Biochemist: Which surface does the binder cover? The target is a DUF47 family protein from an Anaerolineales bacterium, and the binder is a 94-residue minibinder.

Target: MTTPLTELISEHYDALVDEITKDAIRQITSYGDAPLRLTAERIERAIRAMADSIRLNDPEILKQHVTAVAAERQKEGYSAAELHAVIQIMRQHIQDLITKTYANEIERTGYLALVDIIMDAARMIISVAYLPEAKKT

Starting binder: NEKLEKILKKFVKVVKEIIEGVKDIPEEVAKNIVKVYVTLISYAIKALQGATEEEKKVLIEQFEKLFEKQKEIAGDNEEAKKELDEILEELKKN

Structure prediction before any mutation:
């Protein structure tokens, strides 16, 4: 019996947040300009929203979180490319953890695919949110 | 838009076929993946209904990346890959 992905993320939560924050601050201008603690809190909440979405099988949780984040970051002057970049950093760290942890090829491949697709969906939501004032009805 | 809703239904059917065809995929993982696609991609496809030409270019680039990823997951399921190409072409015409 192997550890579910959401439990693995929970067990490595602090390390994930720390390493992703360090990479984001170093690689992405707007994240580097923000206070360290604020960037870490934002990454923590993103990982939690993703983990909750998986644990509850409820991607609406992720959609609502990413939509709200994109709106806030857009007002603060973050580019869509910067948000895409932090998503890629998060994806890489989580997928590295999956690769190191799951020896069973089927389980490992499934979790890698799940994370890929979640991150692709997050990028799509960001792209929609950055359209000039989502079309009013 | 009946055209986009028809495209969405085709997309959901193809994605289900692709994911369910992955050999020995854990059922819980497959359910998560399908639900993510249904929930989030339908949101993005609906955004095309009112998009300007510049906005459509941005969305189409993201759809292209998504569809390439789906084709990788599809492996040797050439029928599903063909259906994805057809769906993408329909989106581009929109």
């Amino acid at each position: 019996m192997t550890t579910p992905l959401t439990e693995l993320i929970s067990e490595h939560y602090d390390a994930l947040v720390d390493e992703i924050t360090k990479d984001a601050i170093r690689q992405i201008t707007s994240y580097g300009d923000a206070p360290l603690r604020l960037t870490a809190e934002r990454i923590e909440r993103a990982i939690r929203a993703m983990a909750d979405s998986i644990r509850l099988n409820d991607p609406e949780i992720l959609k609502q979180h990413v939509t709200a984040v994109a709106a806030e970051r857009q007002k603060e002057g973050y580019s869509a490319a910067e948000l895409h970049a932090v998503i890629q950093i998060m994806r890489q760290h989580i997928q590295d953890l999956i690769t190191k942890t799951y020896a069973n090829e089927i389980e490992r491949t499934g979790y890698l695919a799940l994370v890929d697709i979640i991150m692709d969906a997050a990028r799509m939501i960001i792209s929609v949110a950055y359209l000039p004032e989502a079309k009013k009805t | 838009n009946e055209k986009l809703e028809k495209i969405l239904k085709k997309f959901v059917k193809v994605v289900k076929e692709i994911i369910e065809g992955v050999k020995d995929i854990p059922e819980e993982v497959a359910k998560n993946i399908v639900k993510v696609y249904v929930t989030l991609i339908s949101y993005a496809i609906k955004a095309l209904q009112g998009a300007t030409e510049e906005e459509k270019k941005v969305l189409i680039e993201q759809f292209e990346k998504l569809f390439e990823k789906q084709k990788e997951i599809a492996g040797d399921n050439e029928e599903a890959k063909k259906e994805l190409d057809e769906i993408l072409e329909e989106l581009k015409k929109n």

Structural biologist: A mostly helical, largely hydrophobic face, including target P59, L114, I117, M124 and V128. The binder's second and third helices lie against it. All structures here, and all gains, losses and ties, are computational estimates rather than measurements. Each round mutates the best design so far, the reference.

Biochemist: Rank Q62E against the starting binder: which binds more strongly?

Structural biologist: Binder Q62, in helix 3, rests against target M124 and S127. The variant is predicted to be far stronger and becomes the reference. E62 touches target R123 and M124. Its negative charge may suit the nearby arginine, although no salt bridge appears.

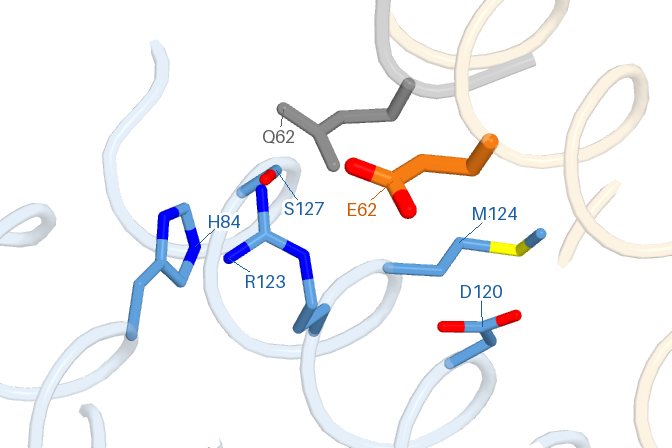
Q62E, with the old side chain gray, the new one orange, and target residues including R123, M124 and S127 blue. Throughout, dashed lines are the polar contacts of just the one model drawn; a bond that most other predictions lack is treated as absent in the text.

Biochemist: What would you expect V29L/L40Y to do to binding?

Structural biologist: In helix 2, V29 touches target G110, Y111 and L114, and binder L40 meets target A121. I expect much weaker binding, so the reference stays. L29 loses target Y111, while Y40 hydrogen-bonds to the target backbone at P59 and K63. The ring may be too bulky, but either mutation could be responsible.

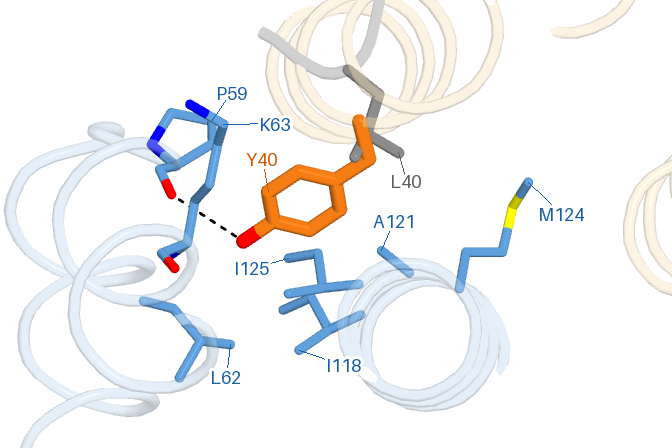
L40Y beside target P59, K63, A121 and I125.

Biochemist: Is binding worse or better with K23H/Y43H/V58I?

Structural biologist: Loop residue K23 grazes target I106, and V58 in helix 3 touches target L131. Y43 in helix 2 contacts target K63, I125 and V128, hydrogen-bonding to the I125 backbone. Predicted binding is worse. H23 and I58 preserve their contacts, but H43 retains only target K63, making the smaller ring the likely cause.

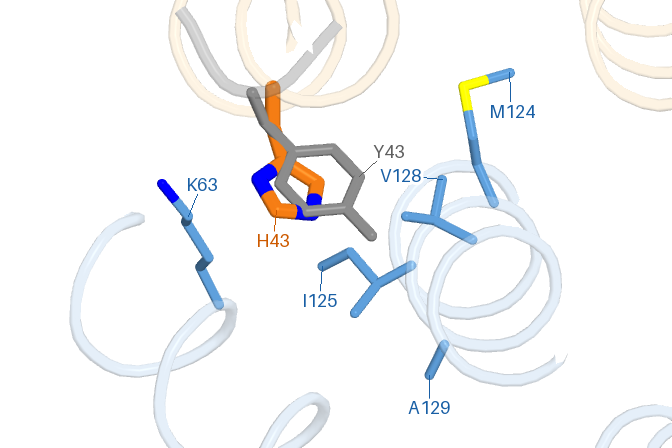
Y43H with target K63, I125 and V128.

Biochemist: Which binds more strongly, Y43F or the reference, whose tyrosine makes that backbone hydrogen bond?

Structural biologist: The reference, by prediction. F43 keeps all three target neighbors but lacks the bonding hydroxyl. That may matter in this reference, though binder P26 and E28 also lose contacts.

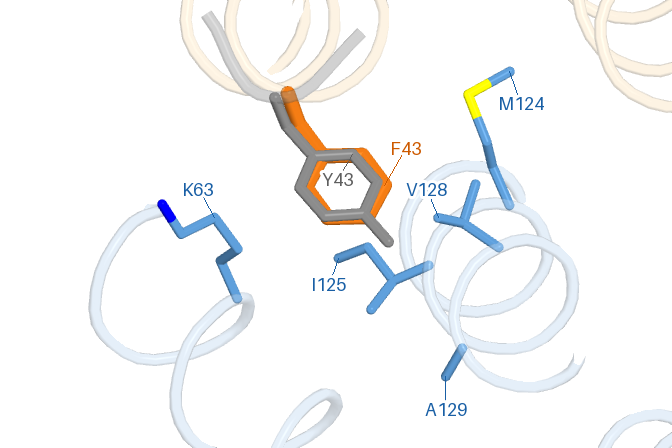
Y43F against target K63, I125 and V128.

Biochemist: What should N32Q/I41V do, if anything?

Structural biologist: Both sit in helix 2. N32 touches target I54 and L114 and hydrogen-bonds to the I54 backbone; binder I41 has no consistent target partner. The pair is expected to strengthen binding and is carried forward. Q32 keeps the bond and contacts target N57 and L114. Its extra reach may help, but neither mutation is isolated.

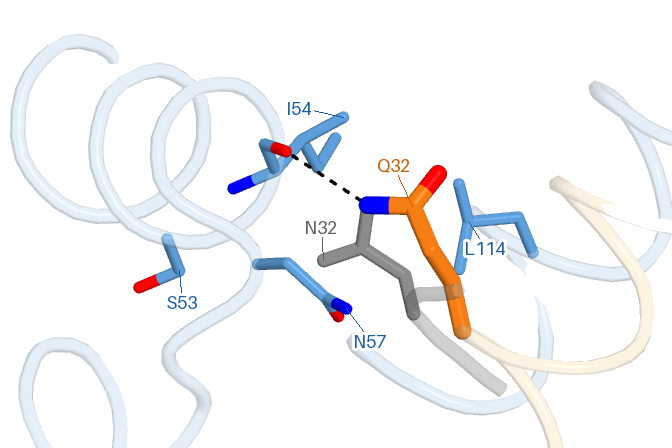
N32Q near target I54, N57 and L114.

Biochemist: Is binding worse or better with F63Y?

Structural biologist: F63, in helix 3, leans on target M124. Computed binding is far worse. Y63 still touches that methionine, so the contacts don't explain the drop. Perhaps the hydroxyl is buried without a partner.

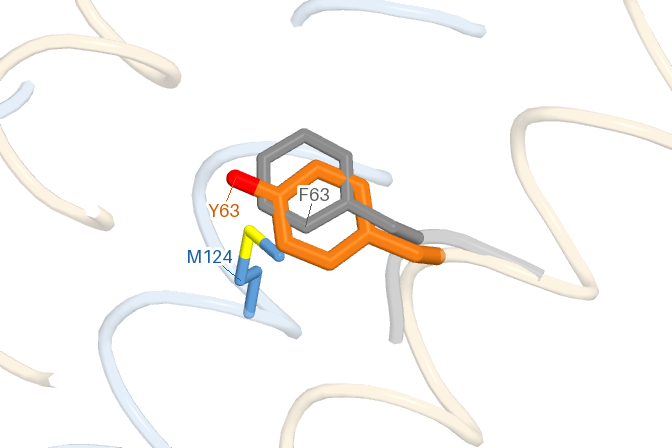
F63Y beside target M124.

Biochemist: How does F11Y/L40I/A44G rank against the reference?

Structural biologist: Binder L40 now touches target A121 and M124, while F11 in helix 1 and A44 in helix 2 make no lasting target contact. The variant appears stronger in the predictions and becomes the reference. I40 adds target I125, G44 brushes target M124, and Y11 stays off the interface. Isoleucine's branching may fit this hydrophobic patch better, though any of the three could contribute.

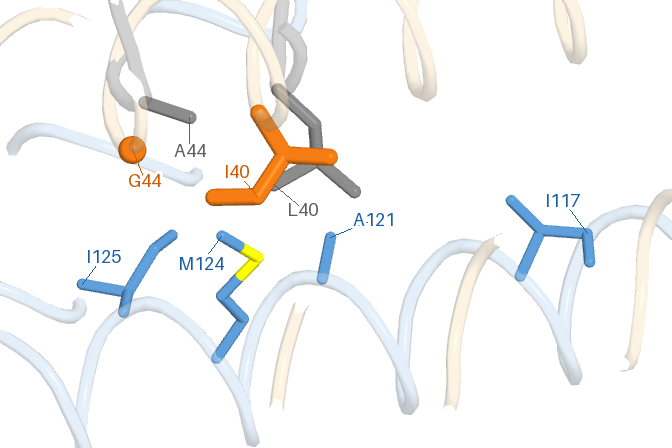
L40I and A44G with target A121, M124 and I125.

Biochemist: What do you expect from Q32F/E55D/F63Y?

Structural biologist: Binder Q32 bonds to the target's I54 backbone, and F63 meets target M124. E55, in helix 3, touches target L131, P132 and E133, bonding to the E133 backbone despite their like charges. I expect weaker binding. F32 spreads across target residues including S53, D58 and P59 but loses its hydrogen bond, and D55 keeps only target L131. Y63, still on target M124, is a likely culprit, since it hurts on its own.

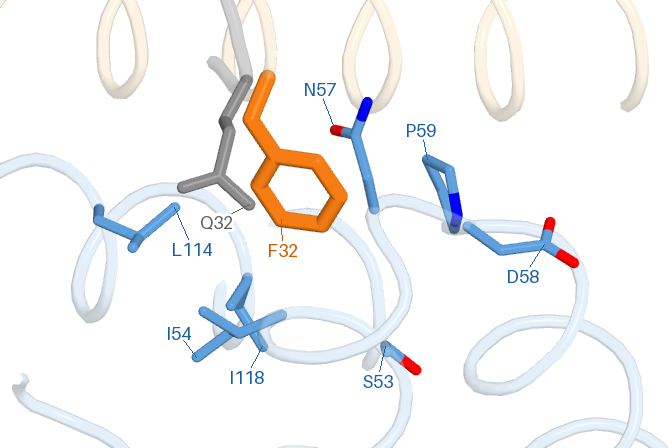
Q32F among target S53, I54, N57, D58, P59 and L114.

Biochemist: Is binding worse or better with E55Q/L59A?

Structural biologist: Binder E55 has those same contacts, and L59, a turn along, touches target L131. Predicted binding is about unchanged, and the reference stays. Q55 retains only target L131, and A59 skims target V128. Removing charge repulsion might offset the losses, or these contacts may simply matter little.

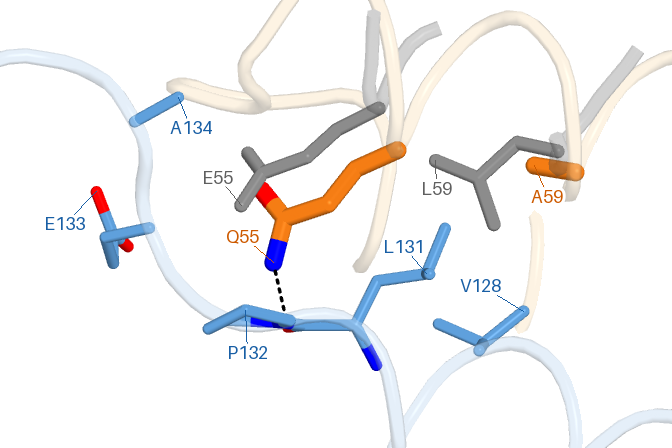
E55Q/L59A near target V128, L131 and E133.

Biochemist: Rank I40W against the reference.

Structural biologist: Binder I40 sits against target A121, M124 and I125. The reference is predicted to bind far more strongly. W40 trades target M124 for K63, and binder E55 and L59 lose contacts. Together with the L40Y round, this suggests that large rings disturb how the helices sit.

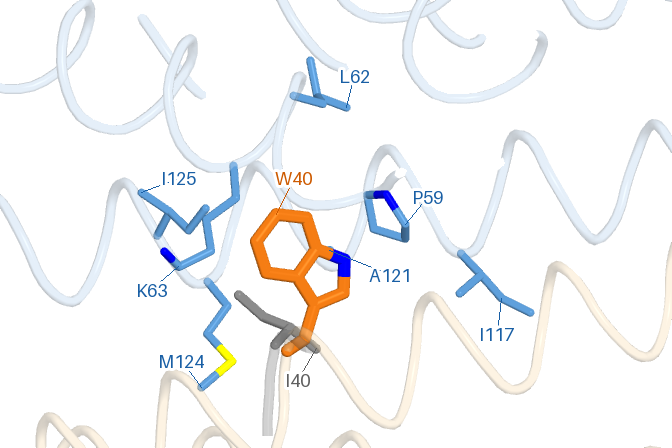
I40W with target K63, A121, M124 and I125.

Biochemist: What would E20S/Y43F/V58I do to binding?

Structural biologist: E20, in helix 1, has no stable target contact, and V58 touches target L131. Binder Y43 meets target K63, I125 and V128, now without its hydrogen bond. Together the mutations are predicted to change little, so none is kept. F43 and I58 preserve the packing, and S20 stays uninvolved. With no bond to lose, the hydroxyl may now be dispensable, unless the other mutations compensate.

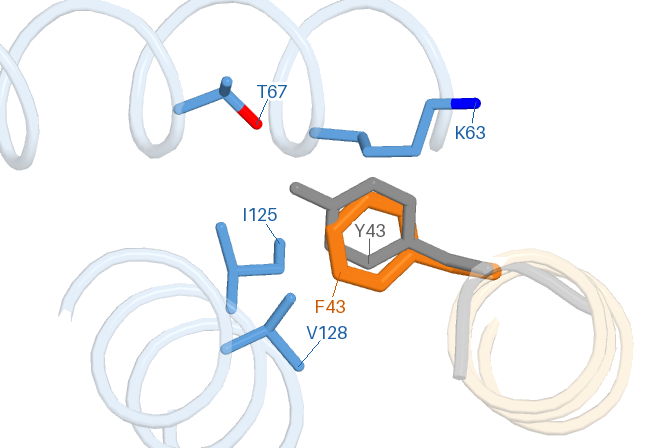
Y43F beside target K63, T67, I125 and V128.

Biochemist: Is binding to the target worse or better with K65S?

Structural biologist: K65, in helix 3, lies near the similarly positive target R123. Computed binding is about the same, so lysine stays. S65 makes no regular target contact, and the repulsion it removes is presumably mild.

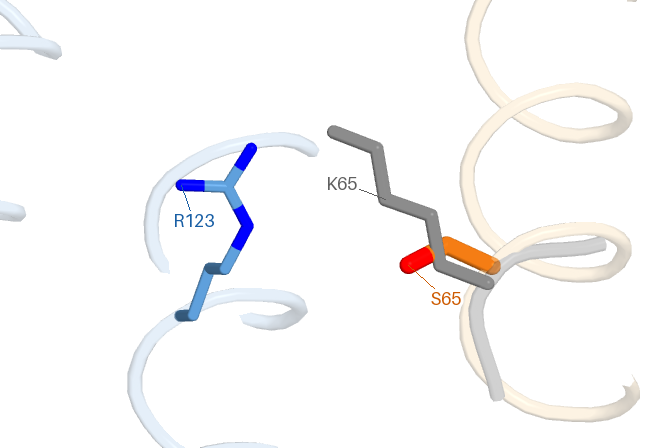
K65S near target R123.

Biochemist: Which is stronger, E55D alone or the reference?

Structural biologist: Binder E55 reaches target L131, P132 and E133. The two designs look equivalent as modelled, and the reference stands. The shorter D55 touches only target L131, suggesting that the backbone bond to target E133 brings little net benefit.

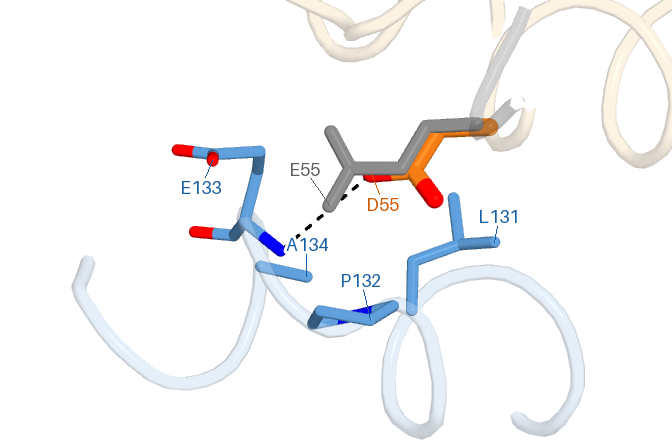
E55D with target L131, P132 and E133.

Biochemist: What effect would you expect from I33Y/V36R/K65E?

Structural biologist: In helix 2, I33 contacts target A113, L114 and I117, and V36 contacts target P59, I117 and I118. Binder K65 is near target R123. Binding is expected to weaken greatly. Y33 keeps only target I117, R36 hydrogen-bonds to target S53, and E65 forms a salt bridge with target R123. Bulk and charge in the hydrophobic center probably outweigh those polar gains, though the blame can't be divided.

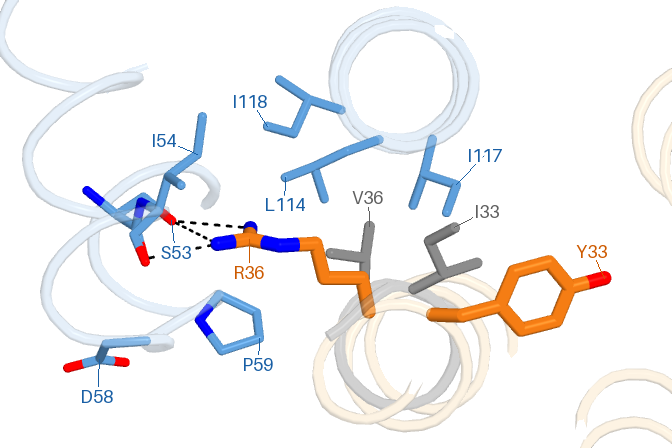
I33Y and V36R among target S53, P59, L114, I117 and I118.

Biochemist: Is binding worse or better with V29A/Q32D/E62I?

Structural biologist: Binder V29 covers target G110 and Y111, and Q32 bonds to the target's I54 backbone. Binder E62 now touches target M124 and hydrogen-bonds to target S127. Predicted binding is far worse, and the binder sits differently. A29 loses contact, D32 moves to target M1 and T2, and I62 meets target I117 and D120. Changing three anchors together probably undermines the original placement.

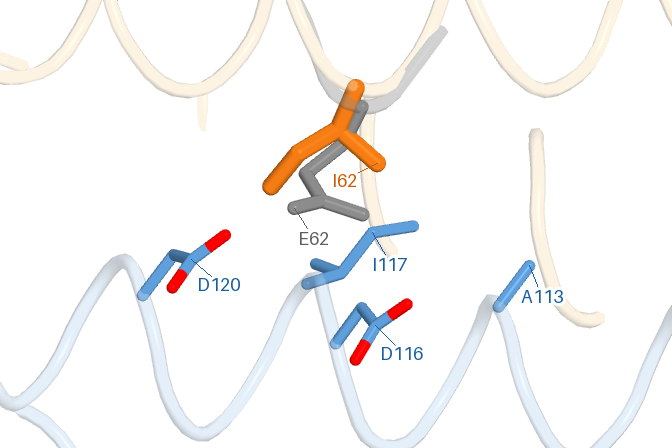
E62I, with the old binder overlaid on the new pose, near target D116, I117 and D120.

Biochemist: How does V58D rank against the reference?

Structural biologist: Binder V58 rests on target L131. The two designs are predicted to bind about equally, so valine stays. D58 still touches that leucine, while binder E55 loses its bond to target E133. This edge position is probably exposed enough to tolerate a charge.

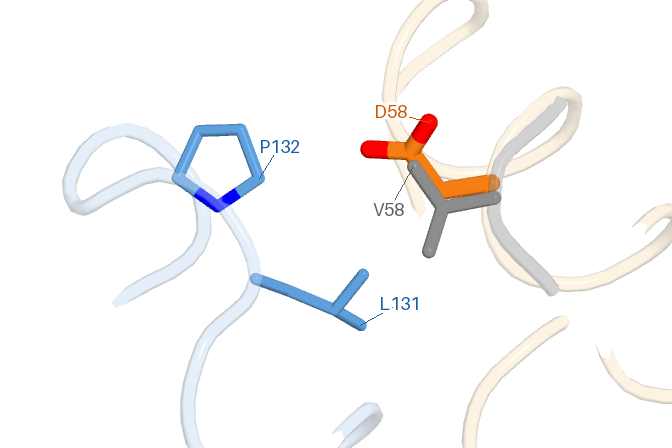
V58D beside target L131 and P132.

Biochemist: Which design is best overall?

Structural biologist: The one carrying F11Y/N32Q/L40I/I41V/A44G/Q62E. It is predicted to bind far better than the start, with a confidently modelled interface.

Final binder: NEKLEKILKKYVKVVKEIIEGVKDIPEEVAKQIVKVYVTIVSYGIKALQGATEEEKKVLIEEFEKLFEKQKEIAGDNEEAKKELDEILEELKKN

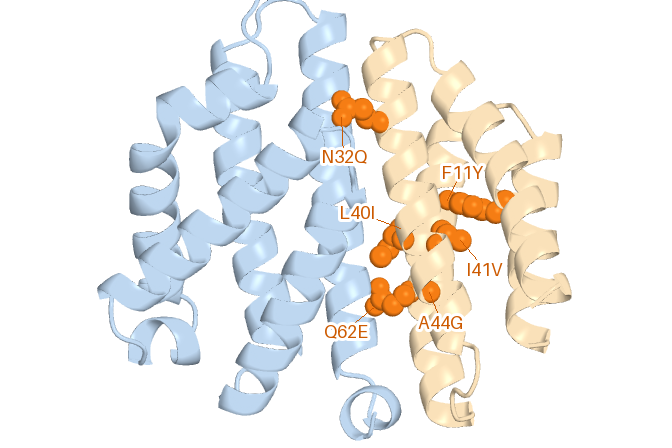
The final complex, with the target pale blue, the binder pale orange, and side chains that differ from the start as orange spheres.

Biochemist: So what does this target want from a binder?

Structural biologist: The predictions favor a stripe of moderately sized aliphatic side chains on helix 2: V29 over target G110 and Y111, I33 and V36 around target I117, and I40 against target A121, M124 and I125. Binder position 43 suits tyrosine, with phenylalanine tolerated in one setting, and position 63 favors phenylalanine against target M124.

Polar residues flank that stripe. Binder E62, near target R123 and S127, is the only gain traced to a single mutation. Binder Q32, bonded to the target's I54 backbone, comes from a favored pair. Binder K35 bonds to the target's N57 backbone, and binder K69 forms salt bridges with target D116 and D120, but neither is tested. Binder positions 55, 58, 59 and 65 look more forgiving.

The predictions argue against tyrosine at binder position 63 and large rings at 40. Less certainly, because the evidence comes from combined mutations, they disfavor histidine at 43, bulk or charge at 33 and 36, and resizing V29. Extra hydrogen bonds or salt bridges don't appear to rescue a poorly fitting hydrophobic center.